The target is an ACT domain-containing protein from Actinomycetota, and the binder is a 68-residue minibinder.

Target: MMVTIVIRVWMPDRPGALGQVASRIGAVRGDVLGIEILEHGVEQVIDELTVALPDIDLVPLLLQEVDDVDGVSVESVRTVDPDRIDPNLSTLAAGAALAESSSDERLEVLCQGVHRVVEADWAVVLRGSEVIAQEGDTPEVAWLVAFLAGSEHLSETDETLPGDLVWGHMVTSGLTVAAGRTDPPIHERERIRISLLARLADALL

Starting design: MSVRERLVELLDEFIAYARERGDDGEVKFFESFLAKADDFSEETARYSYDFVRRYLRRYYERFERRRR

The predicted pose of the binder on its target:
Amino acid sequence: MMVTIVIRVWMPDRPGALGQVASRIGAVRGDVLGIEILEHGVEQVIDELTVALPDIDLVPLLLQEVDDVDGVSVESVRTVDPDRIDPNLSTLAAGAALAESSSDERLEVLCQGVHRVVEADWAVVLRGSEVIAQEGDTPEVAWLVAFLAGSEHLSETDETLPGDLVWGHMVTSGLTVAAGRTDPPIHERERIRISLLARLADALL
Amino acid sequence: MSVRERLVELLDEFIAYARERGDDGEVKFFESFLAKADDFSEETARYSYDFVRRYLRRYYERFERRRR
Repeated sequence: MMVTIVIRVWMPDRPGALGQVASRIGAVRGDVLGIEILEHGVEQVIDELTVALPDIDLVPLLLQEVDDVDGVSVESVRTVDPDRIDPNLSTLAAGAALAESSSDERLEVLCQGVHRVVEADWAVVLRGSEVIAQEGDTPEVAWLVAFLAGSEHLSETDETLPGDLVWGHMVTSGLTVAAGRTDPPIHERERIRISLLARLADALL
Repeated sequence: MSVRERLVELLDEFIAYARERGDDGEVKFFESFLAKADDFSEETARYSYDFVRRYLRRYYERFERRRR
């Protein structure tokens, strides 16, 4: 049975590294449908690859072949619906839904969009310490207060940002959006999606 | 040891490690959790503990990758 998987792969940040990974995927009859750089580290990058395989039984072999490339390691793998929307298109769709929503529903639609785009365990919209909207298994308010206070000390250029969390400040509106995902870790590209969605929302409110 | 006590111990250990590395933003970020730890319910303390453990694992893994 044909399956579609999404894998996240750390590799050396040098010419040819991606080509070596792609070659190993092809060797096990994988068809790369998409590639996206999630984050540049100091001497490594992490890429997300969407791969079609003729059989789910090939996934263990694919992972083994990819892990065998020098300096390469698989961070995560999961099966996805073949109709899954590309995360960048999902972000644009969330923006469209936000723009089309009524003013009464806009913050809830924003929270739903963040939750969906991140594929998060939880998402919230906060005004100060007040929860305005939430999705999923939201942490208790005491934790959110600690998070909000602490997050002021972190910047997008910080190489050691918490992998569980993404957030965006809506300075004009006086709101914060945030989401949490235990696994896989959240990387720079995903933070950019949420930052842009938050900016769009801030302009519409 | 209670999960709250384990959380406080873990936060203290990481804050000390991050301070030695000059990761000042991370120090202050986790100090905000340490400051609230006594106010957390048992469930929130467990959530926080698991969160910090995951952060530490990934933080350490990043440095291993940089070693090559």

Everything below is computed: the structures are models, and a change in binding is a prediction, not a measurement.

The first mutant is K28L, and its predicted affinity falls. Lys28 sits on the binder's helix 2, against the target's His153. Leu28 rests on the same histidine, and the binder's Phe51 even picks up a contact with the target's Phe147. The edit swaps a charged side chain for a greasy one, but the contacts don't explain the drop. The starting design remains the best design so far.

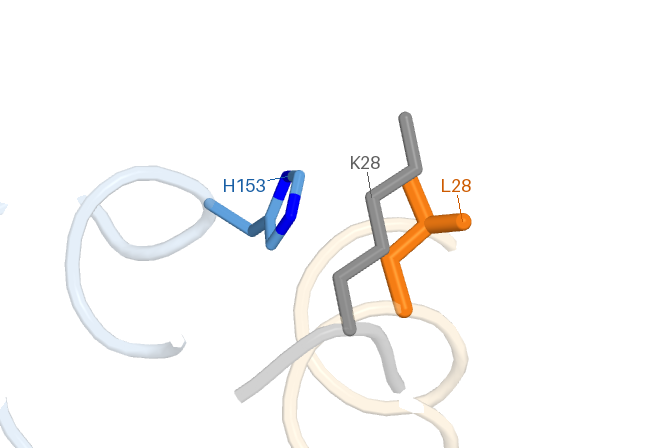
Close-up of K28L, with the old side chain in gray, the new one in orange and the target's His153 in blue. Each close-up shows one of several predicted models, with close polar atoms joined by dashes; the text goes by what most predictions agree on, which may be fewer bonds.

Next comes E20R, on the binder's helix 1. Predicted affinity stays about level. Neither Glu20 nor Arg20 holds a steady contact with the target, so even a full reversal of charge probably has little to act on here. The edit is not kept.

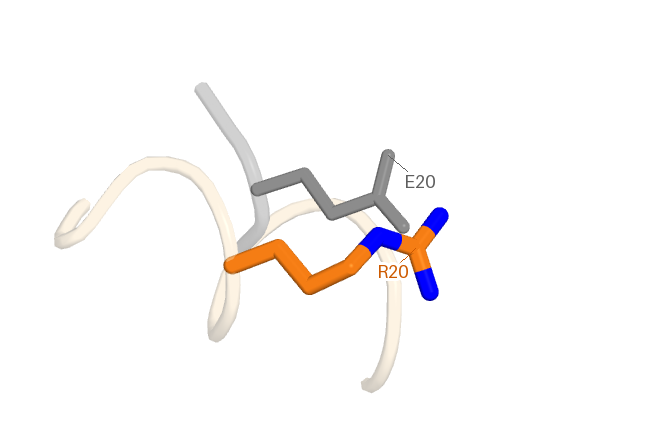
Close-up of E20R, where no target residue is close enough to be drawn.

T44S is a much gentler edit, on the binder's helix 3, and it also leaves predicted affinity about where it was. Thr44 hydrogen-bonds to the target's Glu140 and lies against its Trp143; Ser44 does both as well. Serine keeps the hydroxyl and gives up only a methyl group, which likely accounts for the small effect. Some neighboring contacts come and go, with no clear net result. The best design so far keeps Thr44.

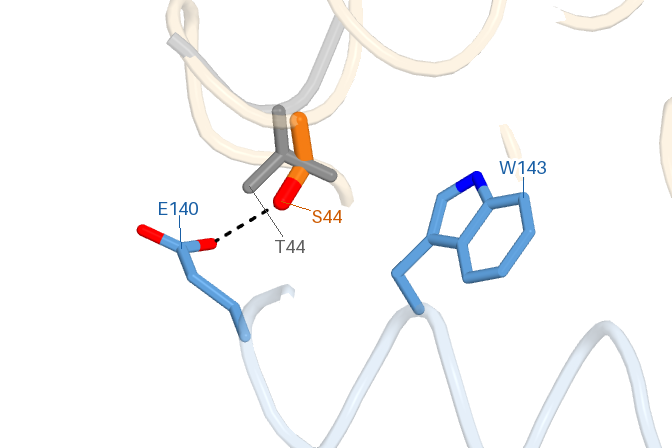
Close-up of T44S beside the target's Glu140 and Trp143.

With F29T, predicted affinity falls sharply. Phe29, on the binder's helix 2, covers the target's Gly150, Ser151, Leu154 and Pro162. Thr29 hydrogen-bonds to the backbone of Gly150 and Leu154, but touches only those two residues. A plausible reading is that the new hydrogen bonds don't repay the loss of a large aromatic surface. Phe29 stays.

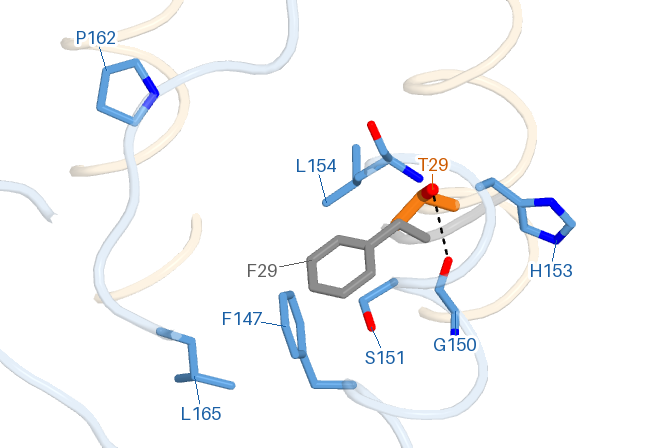
Close-up of F29T, with the target's Phe147, Gly150, Ser151, His153, Leu154, Pro162 and Leu165 drawn.

The double mutant E26F/R54W also drops a long way in predicted affinity. On helix 2, Glu26 hydrogen-bonds to the target's Thr160, though it sits near the like charge of Asp158; Phe26 leans on Leu154 and Asp158 instead. On helix 3, Arg54 forms a salt bridge with the target's Asp164 and lies against Thr182, while Trp54 finds no steady contact. Losing the positive charge opposite Asp164 probably hurts, but the two edits can't be separated here. Neither is carried forward.

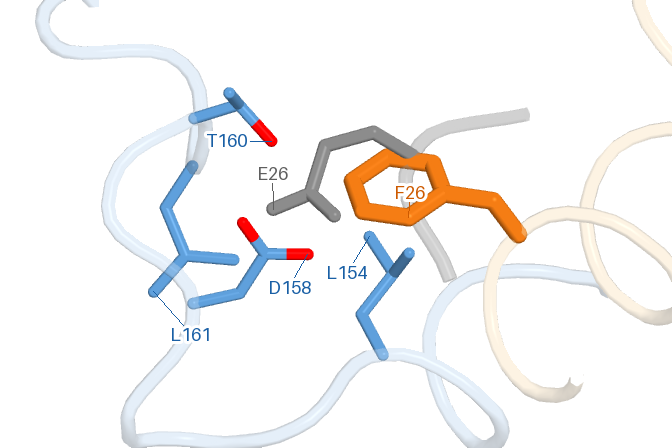
Close-up of E26F near the target's Leu154, Asp158, Thr160 and Leu161.

F29Q/R54K lowers predicted affinity too, though not as drastically. The whole binder shifts on the target. Gln29 stays busy: it hydrogen-bonds to His153 and to the backbone of Phe147, and touches Gly150 and Ser151 as well. Lys54 keeps the salt bridge with Asp164. So the key contacts are partly replaced rather than simply lost, and with a moved pose and two edits, the cause stays open. The best design so far is still the starting one.

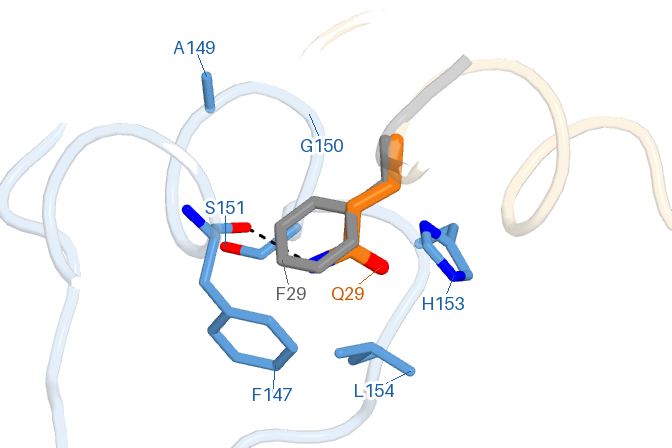
Close-up of F29Q, with the old binder laid onto the new pose, near the target's Phe147, Ala149, Gly150, Ser151, His153 and Leu154.

F51E sends predicted affinity down steeply. Phe51, in the middle of the binder's helix 3, packs against the target's Trp143, Pro162, Asp164 and Leu165. Glu51 keeps only Trp143 and brings a negative charge close to Asp164, which is also negative. A charged side chain is likely a poor match for this largely hydrophobic spot. The edit is dropped.

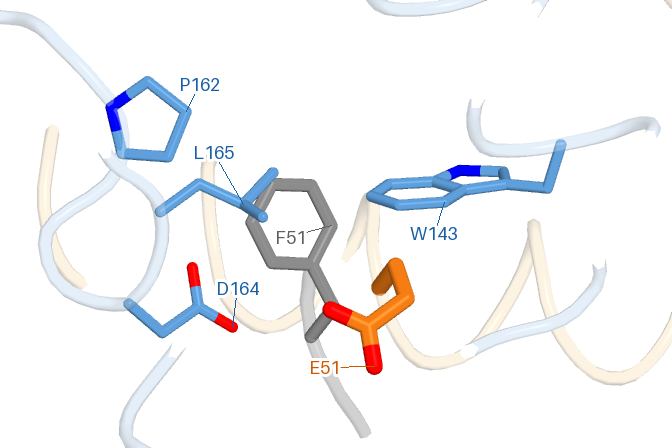
Close-up of F51E beside the target's Trp143, Pro162, Asp164 and Leu165.

Y47L/R54L is another double mutant, and its predicted affinity also falls far. In the best design so far, Tyr47 hydrogen-bonds to the target's Trp122 and packs on Pro139 and Trp143, while Arg54 pairs with Asp164. The model of the mutant is too uncertain to read new contacts from. Both leucines lack the polar groups they replace, which may matter, but the shares can't be divided. Tyr47 and Arg54 stay.

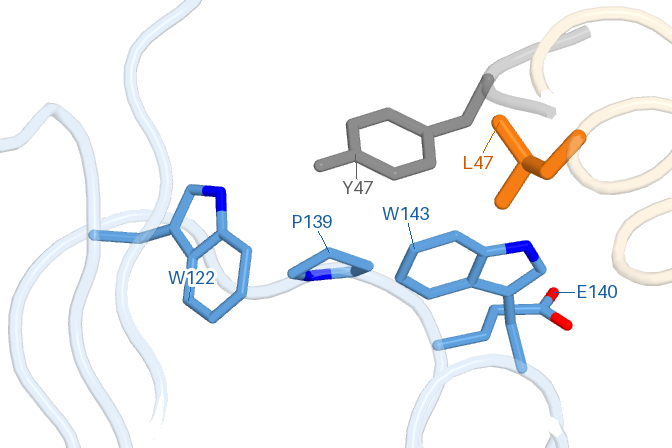
Close-up of Y47L, with the target's Trp122, Pro139, Glu140 and Trp143 drawn.

For E26D/S41G, predicted affinity falls, by a more moderate step. Asp26 merely grazes the target's Leu154, where Glu26 had its hydrogen bond to Thr160. Ser41, in the loop between helices 2 and 3, hydrogen-bonds to the target's Glu140; Gly41 has no side chain to do so. Both losses may contribute, and nothing here tells them apart. Neither edit is kept.

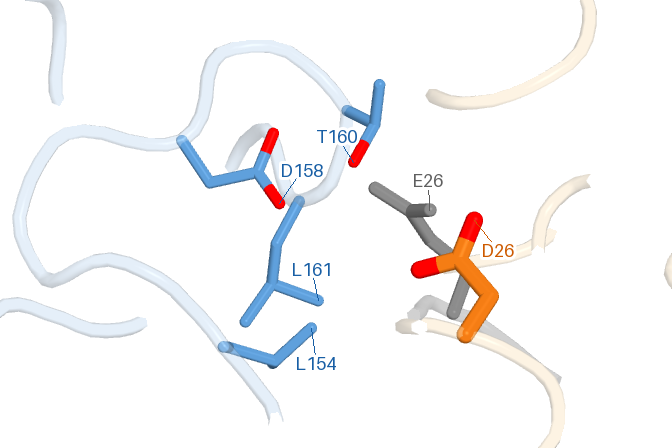
Close-up of E26D near the target's Leu154, Asp158, Thr160 and Leu161.

R54F tests position 54 alone, and predicted affinity falls sharply. Phe54 has no steady contact with the target, so the salt bridge to Asp164 and the contact with Thr182 are both gone. The binder also shifts, rearranging several contacts elsewhere. Phenylalanine can't offer a positive charge to Asp164, and that is the likeliest reason. Arg54 remains.

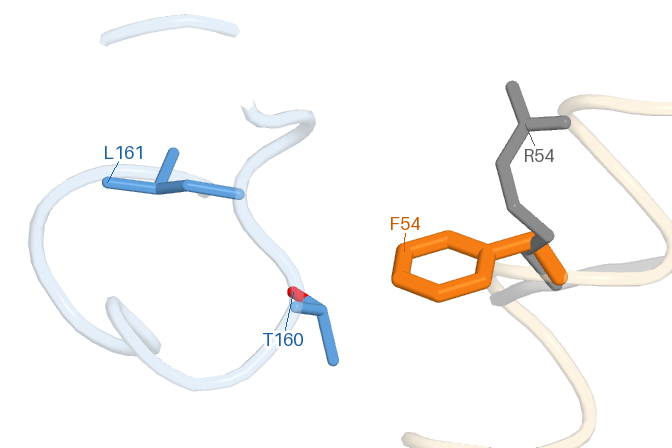
Close-up of R54F, with the old binder laid onto the new pose, near the target's Thr160 and Leu161.

Y47R/R58H fares just as badly, with a large fall in predicted affinity. Arg47 just brushes the target's Trp122 and Asp137. Arg58, further along helix 3, has a salt bridge with Asp164, a hydrogen bond to the backbone of Thr182 and a contact with Pro185; His58 has only a slight touch on Glu159. Both positions lose most of their grip, so the blame can't be assigned to one. The best design so far is unchanged.

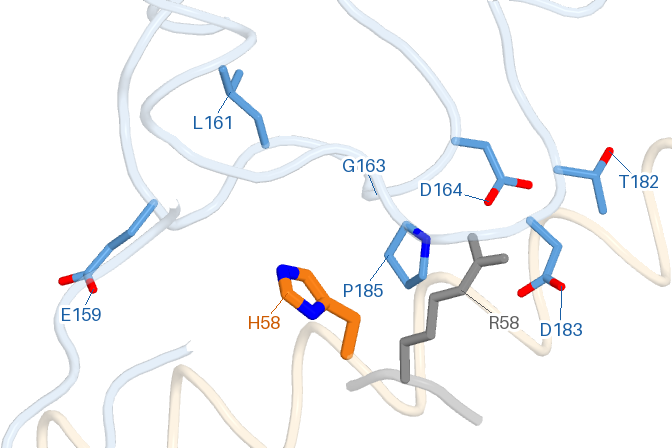
Close-up of R58H, with the target's Glu159, Leu161, Gly163, Asp164, Thr182, Asp183 and Pro185 drawn.

Y47N changes position 47 by itself, and again predicted affinity falls far. Tyr47's hydrogen bond to Trp122 and its packing on Pro139 and Trp143 give way to faint touches on Glu140 and Trp143. Asparagine is polar but small and not aromatic, so it probably can't fill the tyrosine's place. The edit is not carried forward.

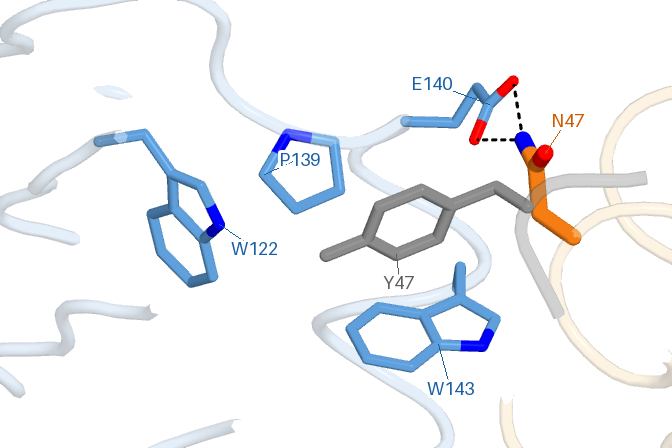
Close-up of Y47N beside the target's Trp122, Pro139, Glu140 and Trp143.

F51M returns to position 51, and here predicted affinity rises. Met51 keeps the contacts with the target's Trp143, Asp164 and Leu165 and gives up Pro162. Nearby, the binder's Tyr55 gains Leu161, while Ser32 loses a hydrogen bond and Tyr47 loses Pro139. Methionine keeps the spot hydrophobic, but the contacts don't show why it should beat phenylalanine. F51M is carried forward, so the best design so far now has Met51.

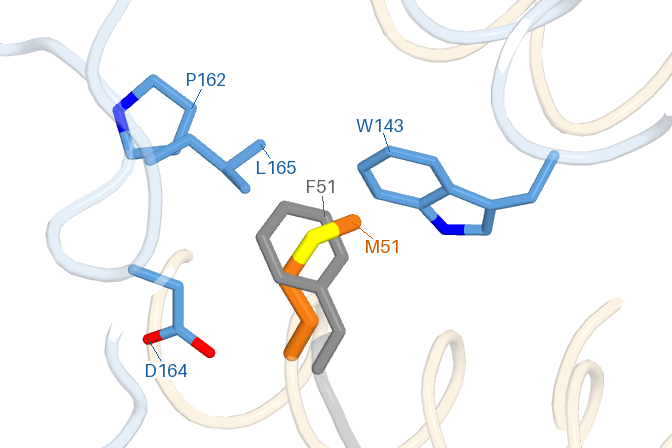
Close-up of F51M beside the target's Trp143, Pro162, Asp164 and Leu165.

On that new background, R54M causes a large fall in predicted affinity. Met54 hardly reaches Asp164, and the salt bridge and the Thr182 contact disappear. Methionine is long and flexible but uncharged, which suggests that length alone isn't enough here. The best design so far keeps Arg54 along with Met51.

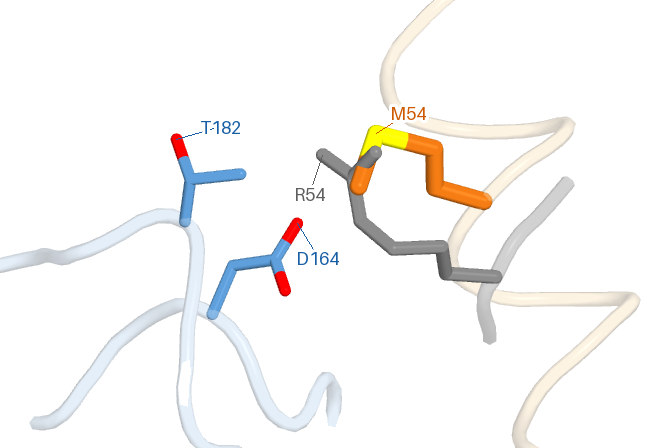
Close-up of R54M beside the target's Asp164 and Thr182.

D39N/R54F also loses a great deal of predicted affinity. Asp39, near the end of helix 2, only skims the target's Glu140 and Ala142, whereas Arg54 holds its salt bridge with Asp164. The mutant's pose is too unsure to compare contacts. The result agrees with R54F alone, but says little about D39N. Both edits are left out.

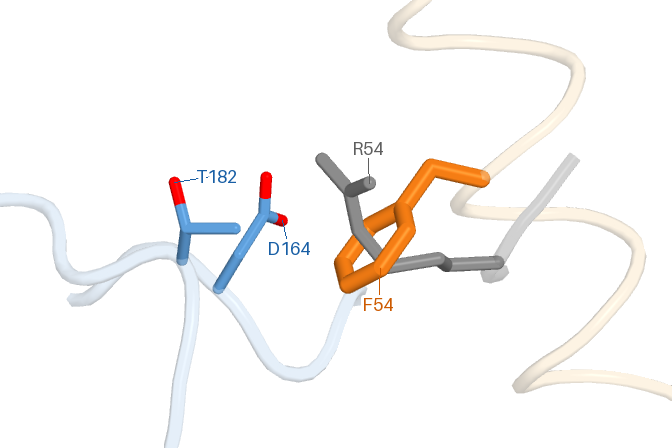
Close-up of R54F, with the target's Asp164 and Thr182 drawn.

K28L/Y55E brings K28L back with a partner, and predicted affinity rises. Leu28 rests on His153, as Lys28 did. On helix 3, Tyr55 packs on the target's Leu161 and Pro162; Glu55 keeps Pro162 and hydrogen-bonds to the backbone of Gly163 and Asp164, despite sitting near Asp164's like charge. Those hydrogen bonds may help, but Y55E is never tried alone, so the gain belongs to the pair. Both edits join Met51 in the best design so far.

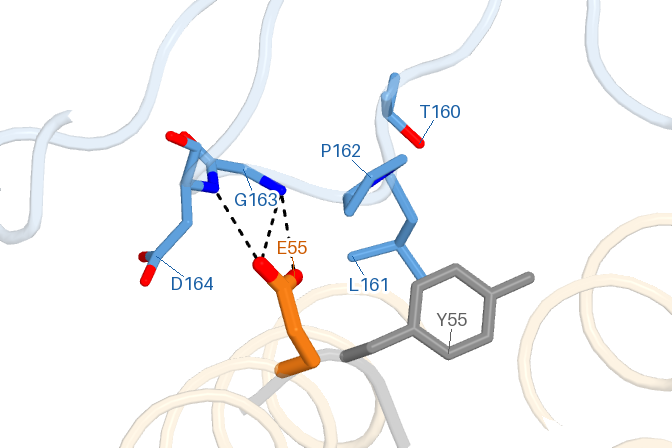
Close-up of Y55E near the target's Thr160, Leu161, Pro162, Gly163 and Asp164.

F40Y/Y47L then takes predicted affinity down by a wide margin. Phe40, in the loop, packs on the target's Ala142 and Trp143; Tyr40 touches Ala146 instead. Leu47 still leans on Trp143 but loses the hydrogen bond to Trp122 and the contact with Pro139. Leucine has no hydroxyl and no ring, a likely handicap, though F40Y may share the blame. Neither edit is kept.

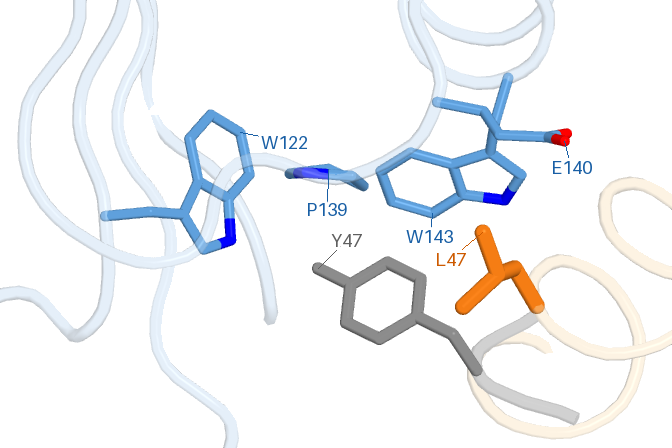
Close-up of Y47L beside the target's Trp122, Pro139, Glu140 and Trp143.

The overall best is therefore the starting design plus K28L, F51M and Y55E, with higher predicted affinity than the start.

Final design: MSVRERLVELLDEFIAYARERGDDGEVLFFESFLAKADDFSEETARYSYDMVRRELRRYYERFERRRR

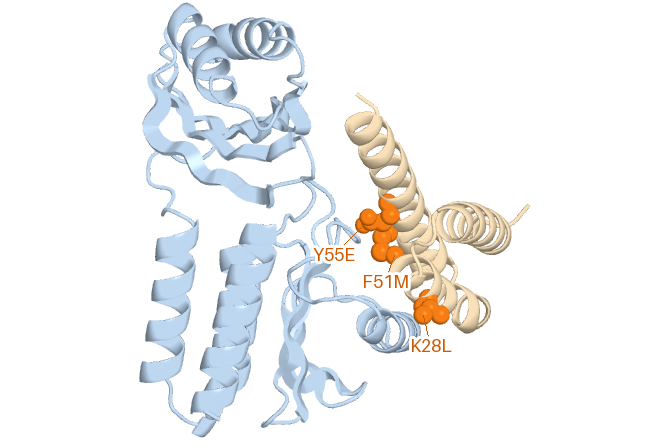
The whole final complex, with the target in pale blue, the binder in pale orange and the side chains that differ from the start as orange spheres.

So what does this target want from a binder? The predictions most clearly favor an arginine at 54, facing the target's Asp164. Phe and Met each fail there alone, and every other replacement falls too, though in company. Lysine keeps the salt bridge, but was only tried alongside F29Q, so it remains an open question.

Position 47 favors tyrosine, which combines an aromatic ring with a hydrogen bond to Trp122. Asn fails alone, and Leu and Arg fail in pairs. Position 29 favors a broad aromatic side chain over the target's Gly150, Ser151, Leu154 and Pro162: Thr does badly alone, and Gln falls together with R54K. Position 51 wants an uncharged, hydrophobic side chain against Trp143 and Leu165, with Met predicted to beat Phe and Glu a poor choice.

Position 44 accepts Thr or Ser, both able to hydrogen-bond to Glu140. At 55, Glu looks promising, but only together with Leu28, which is predicted to hurt when added alone to the starting design. Arg58, Glu26 and Ser41 make contacts worth keeping, although their edits were never isolated. Position 20 touches nothing and seems free to vary.

Above all, the predictions advise against trading Arg54 for a hydrophobic residue, shrinking Tyr47 or Phe29, or placing a negative charge at position 51.